The starting design is a 90-residue minibinder modelled against a thioesterase from Rhodospirillales. All structures and changes in binding here are computed, not measured.

Starting design: GKRFIRYLSIYIRRPEENVDDRKGFHRFLQALMEIFKKYPGGLTEEEFLELVADVKNLLSRSGLPVQAELEYENDGKKYSLLVPAPRKSH

Target: MAISAPLSVFRTRVRPDWVDYNHHLNDGYYLVIMSLGTDAFQDMIGMSDAERRATKTTIYTLEAHVNYLREIKEGEEVEVRTQLIGFDQKRFQLFHTLHTARLGEEVAATSEFMLVNIDTSGEPKSAPFRPEVAAKLAEVMEAHKALPLPPNSGRAIALPRKK

In silico complex, binder last:
């Protein structure tokens, strides 16, 4: 019932081994931290490691897009907030924002993930979500449908890969 | 001039090589993070080219089905790198 909009999926404190010698979070760790937020979201919808093993399913990341906006300092607590942008029978799209208390309403980074459900009972292939996972996604979507689309949501990379 | 990464885009092509994407994707991120550690900020042109070479080597050596695009800005100029996913031949 009371699903937050957006969700607060992950908090951590920037560790000393995550910063460069300038005492700022290494650029690579922004994506790592937000990917941990994706993991936390997956756990919430019934795709924990144990559930994936028991049901022979998993989630593949198809795309990840990161915008780096502000530096994060050593020792800061960071929070990943997450909006479910949409989902269909076998895919869901997340938008994360990375927050620190120092930055107030400004975000340190954003990311957008496209993820797909995979049946691993044989050769891995995309497949519809289990009904209970789809139901959880629908609950989150209902809570998030009134949120505005984020400014950077759906940014397409004009890449030659698309046919 | 001082250089920041502005944008990173990762596309994972759907080849038959994906087996456990959560662990595989995190291993890729760990390797990418090790590359970024060598460049704490403020890239020279030479350092940027080294970063580009490191990313190309990572993708080529790893066999990961990852296509990447990185965008950097140096002295008002933007630099983009598109690194296509490794192809498997017969």

The binder's first strand pairs with a target strand, with backbone hydrogen bonds from R6, L8, I10 and I12 to target Y68, V66, A64 and L62. The following loop lies over target Y60 and places binder R22 near target D39 and D49. The first helix then rests against the target's helical stretch from D27 to V32. Every swap is made in the binder, on the best design so far, called the current lead.

Problem: How does Y11R/L29F compare with the start?

Solution: It is a far better predicted binder and becomes the current lead. The pose shifts. Binder Y11 lay against target E63, H65 and L159, while R11 keeps only E63, whose charge it complements. On the helix, binder L29 touched target L31 and V32, whereas F29 reaches A64 and F113, a plausible setting for an aromatic ring. Either swap, or both, could be responsible.

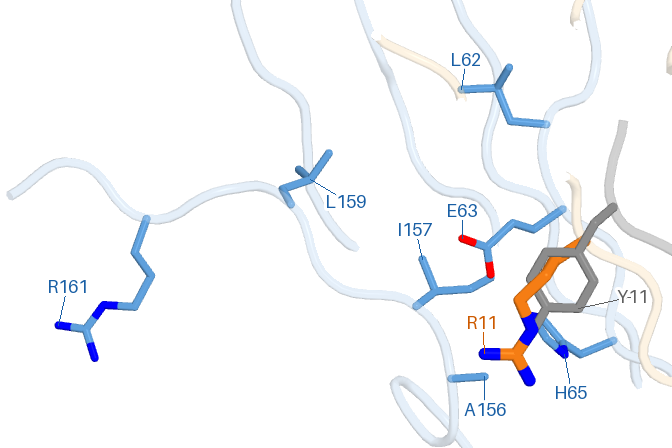
Y11R near target E63, H65 and L159, with the old side chain gray, the new one orange and target residues blue. Only one of the repeated predictions is pictured each time, with dashes for its possible hydrogen bonds; the text follows the consensus of the predictions, so the two can differ.

Problem: What does M33A do in the first helix?

Solution: It comes out ahead in the prediction and is carried forward. Binder M33 leaned on target L31 and V32, while A33 sits against G28 and Y29. A small side chain may let the helix settle differently. As the pose shifts, binder N18 gains a hydrogen bond to the target T61 backbone, and binder D20 a salt bridge to target R52.

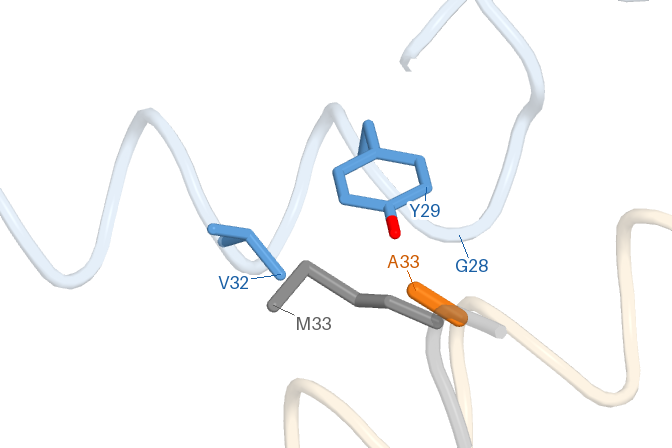
M33A beside target G28, Y29 and V32, with the old binder laid onto the new pose.

Problem: What follows from I12A in the first strand?

Solution: The mutant ranks far worse. Alanine retains both the backbone hydrogen bond and the contact with target L62, so the local contacts explain little. Isoleucine's bulk and preference for strands may support the adjoining loop, where binder D20 now loses target R52 and binder D21 loses target Q42.

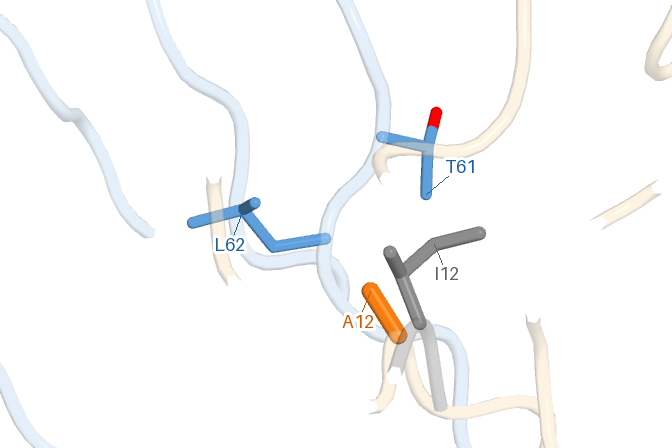
I12A beside target T61 and L62.

Problem: How does V19A fare in the loop?

Solution: It is far inferior by the score. Binder V19 only grazes target I59 and Y60, and A19 grazes Y60 and P124. The links from binder N18 to target T61 and binder D20 to target R52 disappear, suggesting that valine matters through loop shape.

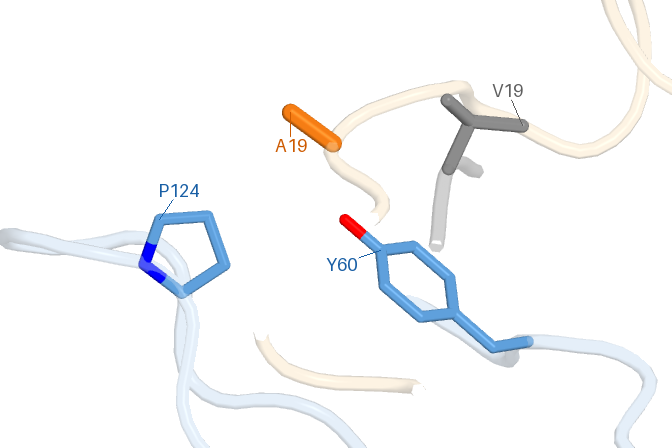
V19A near target Y60 and P124.

Problem: And V19M/Q30W, in the loop and helix?

Solution: This is a far poorer predicted binder. M19 rests more fully on target Y60 than valine did, and W30 adds target W18 and Y29 to glutamine's contact with V32. Yet the same N18 and D20 links vanish from the binder loop. Added packing does not ensure improvement, though neither swap can be blamed alone.

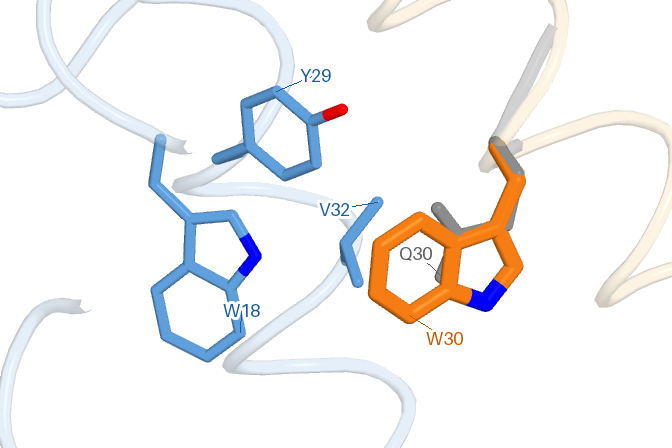
Q30W among target W18, Y29 and V32.

Problem: Where does D20K/D21A leave the design?

Solution: It comes out behind in the prediction. Both binder aspartates formed salt bridges with target R52. D20 also hydrogen-bonded to target T58, and D21 to target Q42 and the I59 backbone. Their replacements merely brush target Y60. Losing this network probably outweighs relief of the repulsion between binder D21 and target D39.

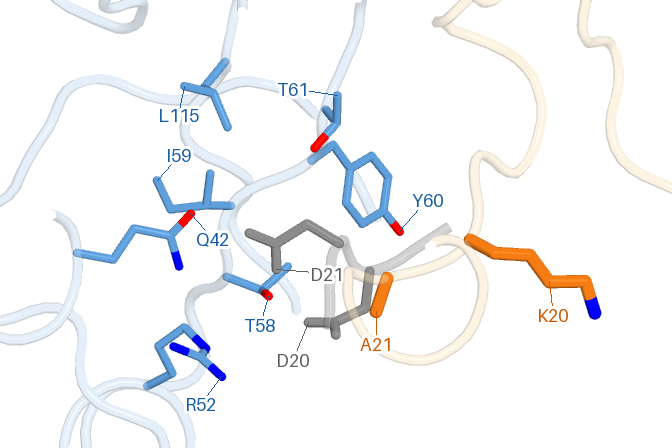
D20K/D21A near target Q42, R52, T58, I59 and Y60.

Problem: What is the effect of G1Y/E71N?

Solution: The mutant ranks far worse. Binder G1 had no lasting contact, and Y1 only skims the target's E71. The binder's own E71, on its second strand, formed a salt bridge with target R155 that neutral asparagine cannot make. That loss may contribute, but the swaps are not separated, and the binder loop also loses its salt bridges to target R52.

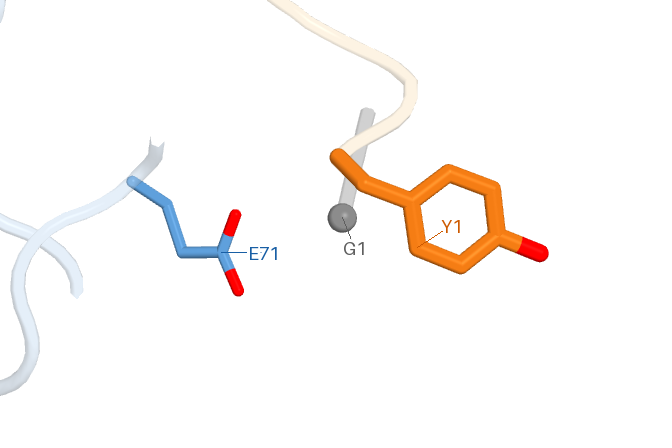
G1Y near target E71.

Problem: How does K2R/L8F compare?

Solution: It is far inferior by the score. Binder R2 grazes target E71, where lysine made no steady contact. F8 keeps leucine's backbone bond to target V66 and adds packing against L31. The larger ring might displace the binder, since its N18 and D20 lose their links to target T61 and R52, but the cause is uncertain.

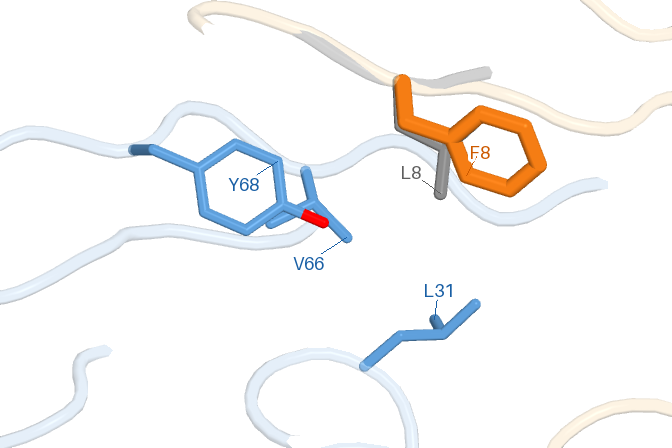
L8F among target L31, V66 and Y68.

Problem: What happens with R11L in the first strand?

Solution: It comes out far behind in the prediction. In the current lead, binder R11 makes a salt bridge with target E63 and a hydrogen bond to the target R155 backbone. Leucine still touches E63 but can form neither. This site appears to prefer a long, positively charged hydrogen-bond donor.

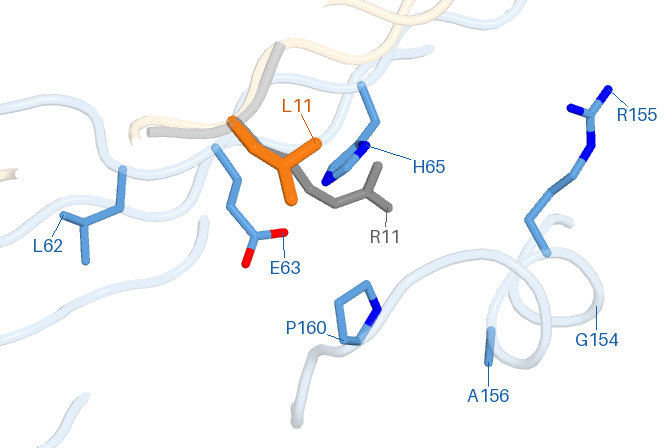
R11L near target E63, H65 and R155.

Problem: What does Y7K/R22P bring?

Solution: A far poorer predicted binder results, in a shifted pose. Binder Y7 hydrogen-bonded to target H65 and lay against H65 and R155, whereas K7 touches N67 and puts a positive charge near R155. Binder R22 formed salt bridges with target D39, D43 and D49, which P22 trades for packing on T58, Y60 and P124. Both swaps give up complementary chemistry, so either could be costly.

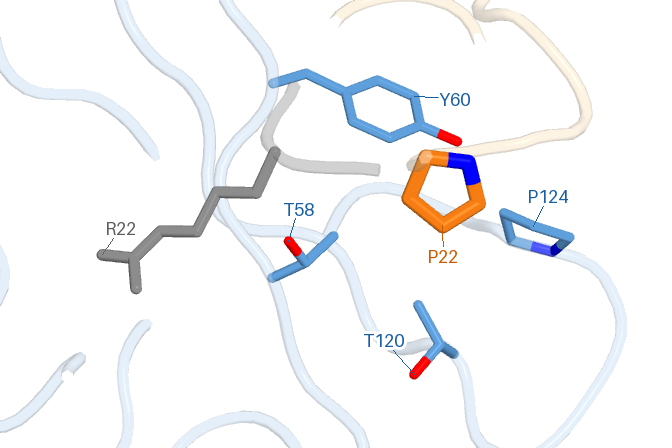
R22P near target T58, Y60 and P124, with the old binder laid onto the new pose.

Problem: How does Q30Y fare in the first helix?

Solution: It ranks better and becomes the current lead. Binder Q30 touched target V32, while Y30 covers both V32 and Y29, and binder F29 gains contact with target A64. The helix may sit more snugly, though these contacts do not establish why the prediction improves.

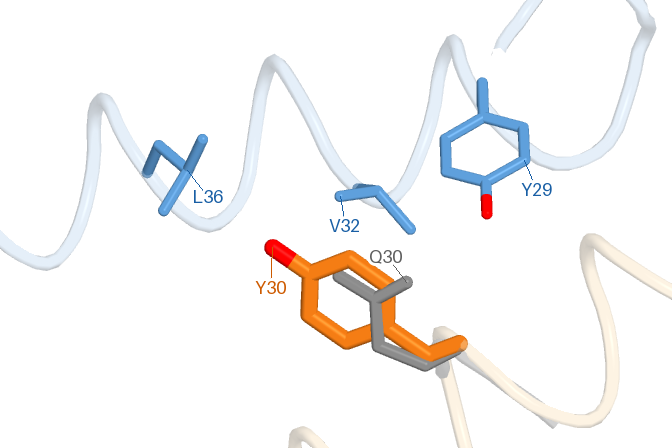
Q30Y beside target Y29, V32 and L36.

Problem: What about I5L/L81V, in the first and third strands?

Solution: The pair is inferior by the score. Binder L5 adds target D27 to isoleucine's contact with Y68, while position 81 has no steady target contact before or after. Binder D20 loses its hydrogen bond to target T58, and binder F29 leaves target A64. This mutant cannot show which swap is responsible.

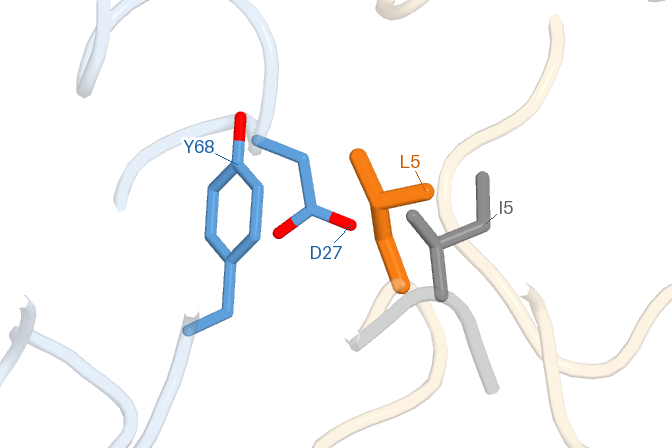
I5L beside target D27 and Y68.

Problem: How does the loop swap P15L compare?

Solution: It ranks far worse. Neither residue holds a contact with the target, but the pose shifts, and binder L8 takes over the backbone bond to target Y68 from binder R6. Binder I5 and Y7 also lose interactions. Proline's rigidity may help keep the preceding strand in register.

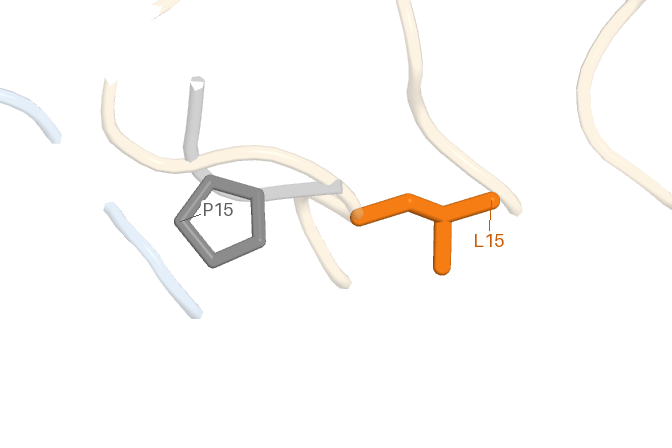
P15L, with the old binder laid onto the new pose and no target residue close enough to draw.

Problem: What comes of N18Q in the same loop?

Solution: It is a poorer predicted binder. Glutamine still rests on target Y60, but asparagine's hydrogen bond to the target T61 backbone gives way to a backbone bond with Y60. Binder D20 loses target R52 and T58. The extra methylene probably spoils the loop's spacing.

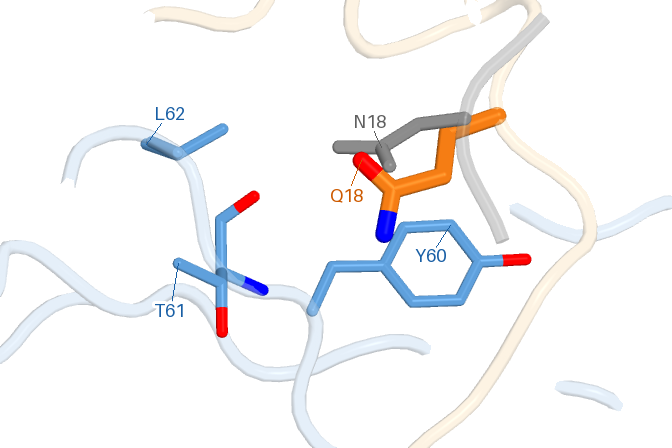
N18Q beside target Y60, T61 and L62.

Problem: What does Y30E do in the helix?

Solution: It comes out about level in the prediction, so binder Y30 stays. Glutamate keeps the contact with target V32 and gives up target Y29. Aromatic packing therefore seems dispensable here, and the contacts do not explain why both residues do better than glutamine.

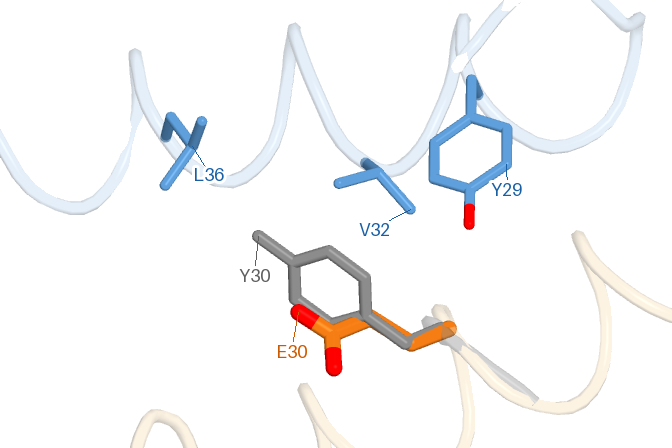
Y30E beside target Y29, V32 and L36.

Problem: How does I5L fare alone?

Solution: It comes out far behind in the prediction. Binder L5 again touches target D27 as well as Y68, while binder N18 and D20 lose their links to target T61, R52 and T58. Isoleucine's branching near the backbone may suit the strand better. The accompanying L81V apparently softened this penalty earlier, for reasons the contacts do not reveal.

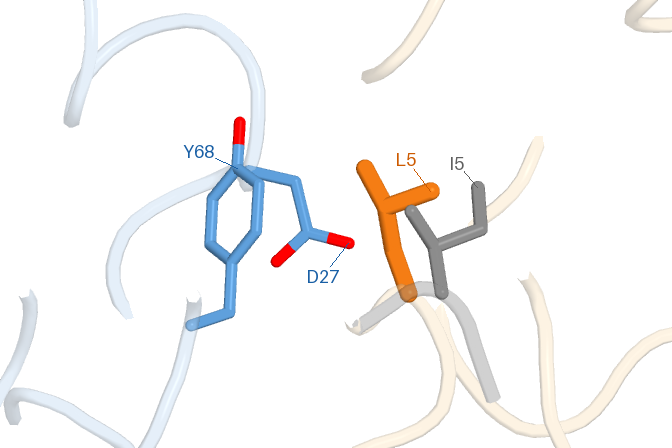
I5L alone beside target D27 and Y68.

The best design overall is Y11R/L29F/Q30Y/M33A, a far better predicted binder than the start, with a confidently modelled interface.

Final design: GKRFIRYLSIRIRRPEENVDDRKGFHRFFYALAEIFKKYPGGLTEEEFLELVADVKNLLSRSGLPVQAELEYENDGKKYSLLVPAPRKSH

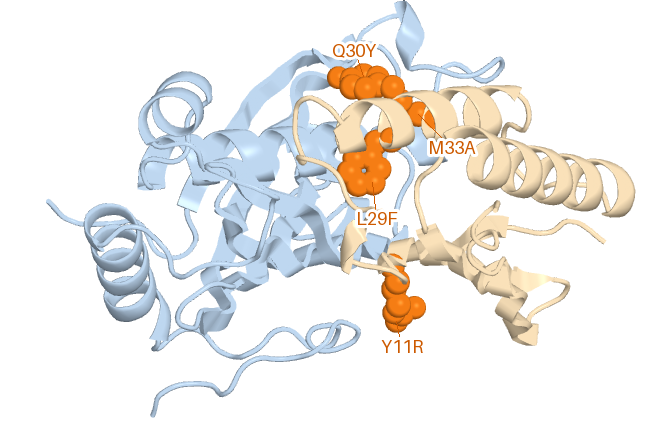
The final complex, with the target pale blue, the binder pale orange and side chains that differ from the start as orange spheres.

The predictions favor a binder strand paired along target L62 to Y68, with isoleucines at binder positions 5 and 12 and arginine at 11 facing target E63. The best design also keeps binder Y7 against target H65 and binder E71 against target R155, though neither is tested alone.

In the binder loop, they favor P15, N18 and V19, apparently for shape, and a charge pattern that sets D20 and D21 against target R52 and R22 against target D39, D43 and D49. On the binder helix, they favor small alanine at 33 against target G28 and Y29, and either tyrosine or glutamate at 30. Phenylalanine at 29 fits against target A64 and F113, although its separate contribution is unknown.

The predictions argue against removing complementary charges, adding bulk merely to gain contacts, and assuming that a conservative swap or a residue without target contacts is safe. Many poorer mutants lose the loop's polar links even when the swap lies elsewhere, so those links are worth checking after any change.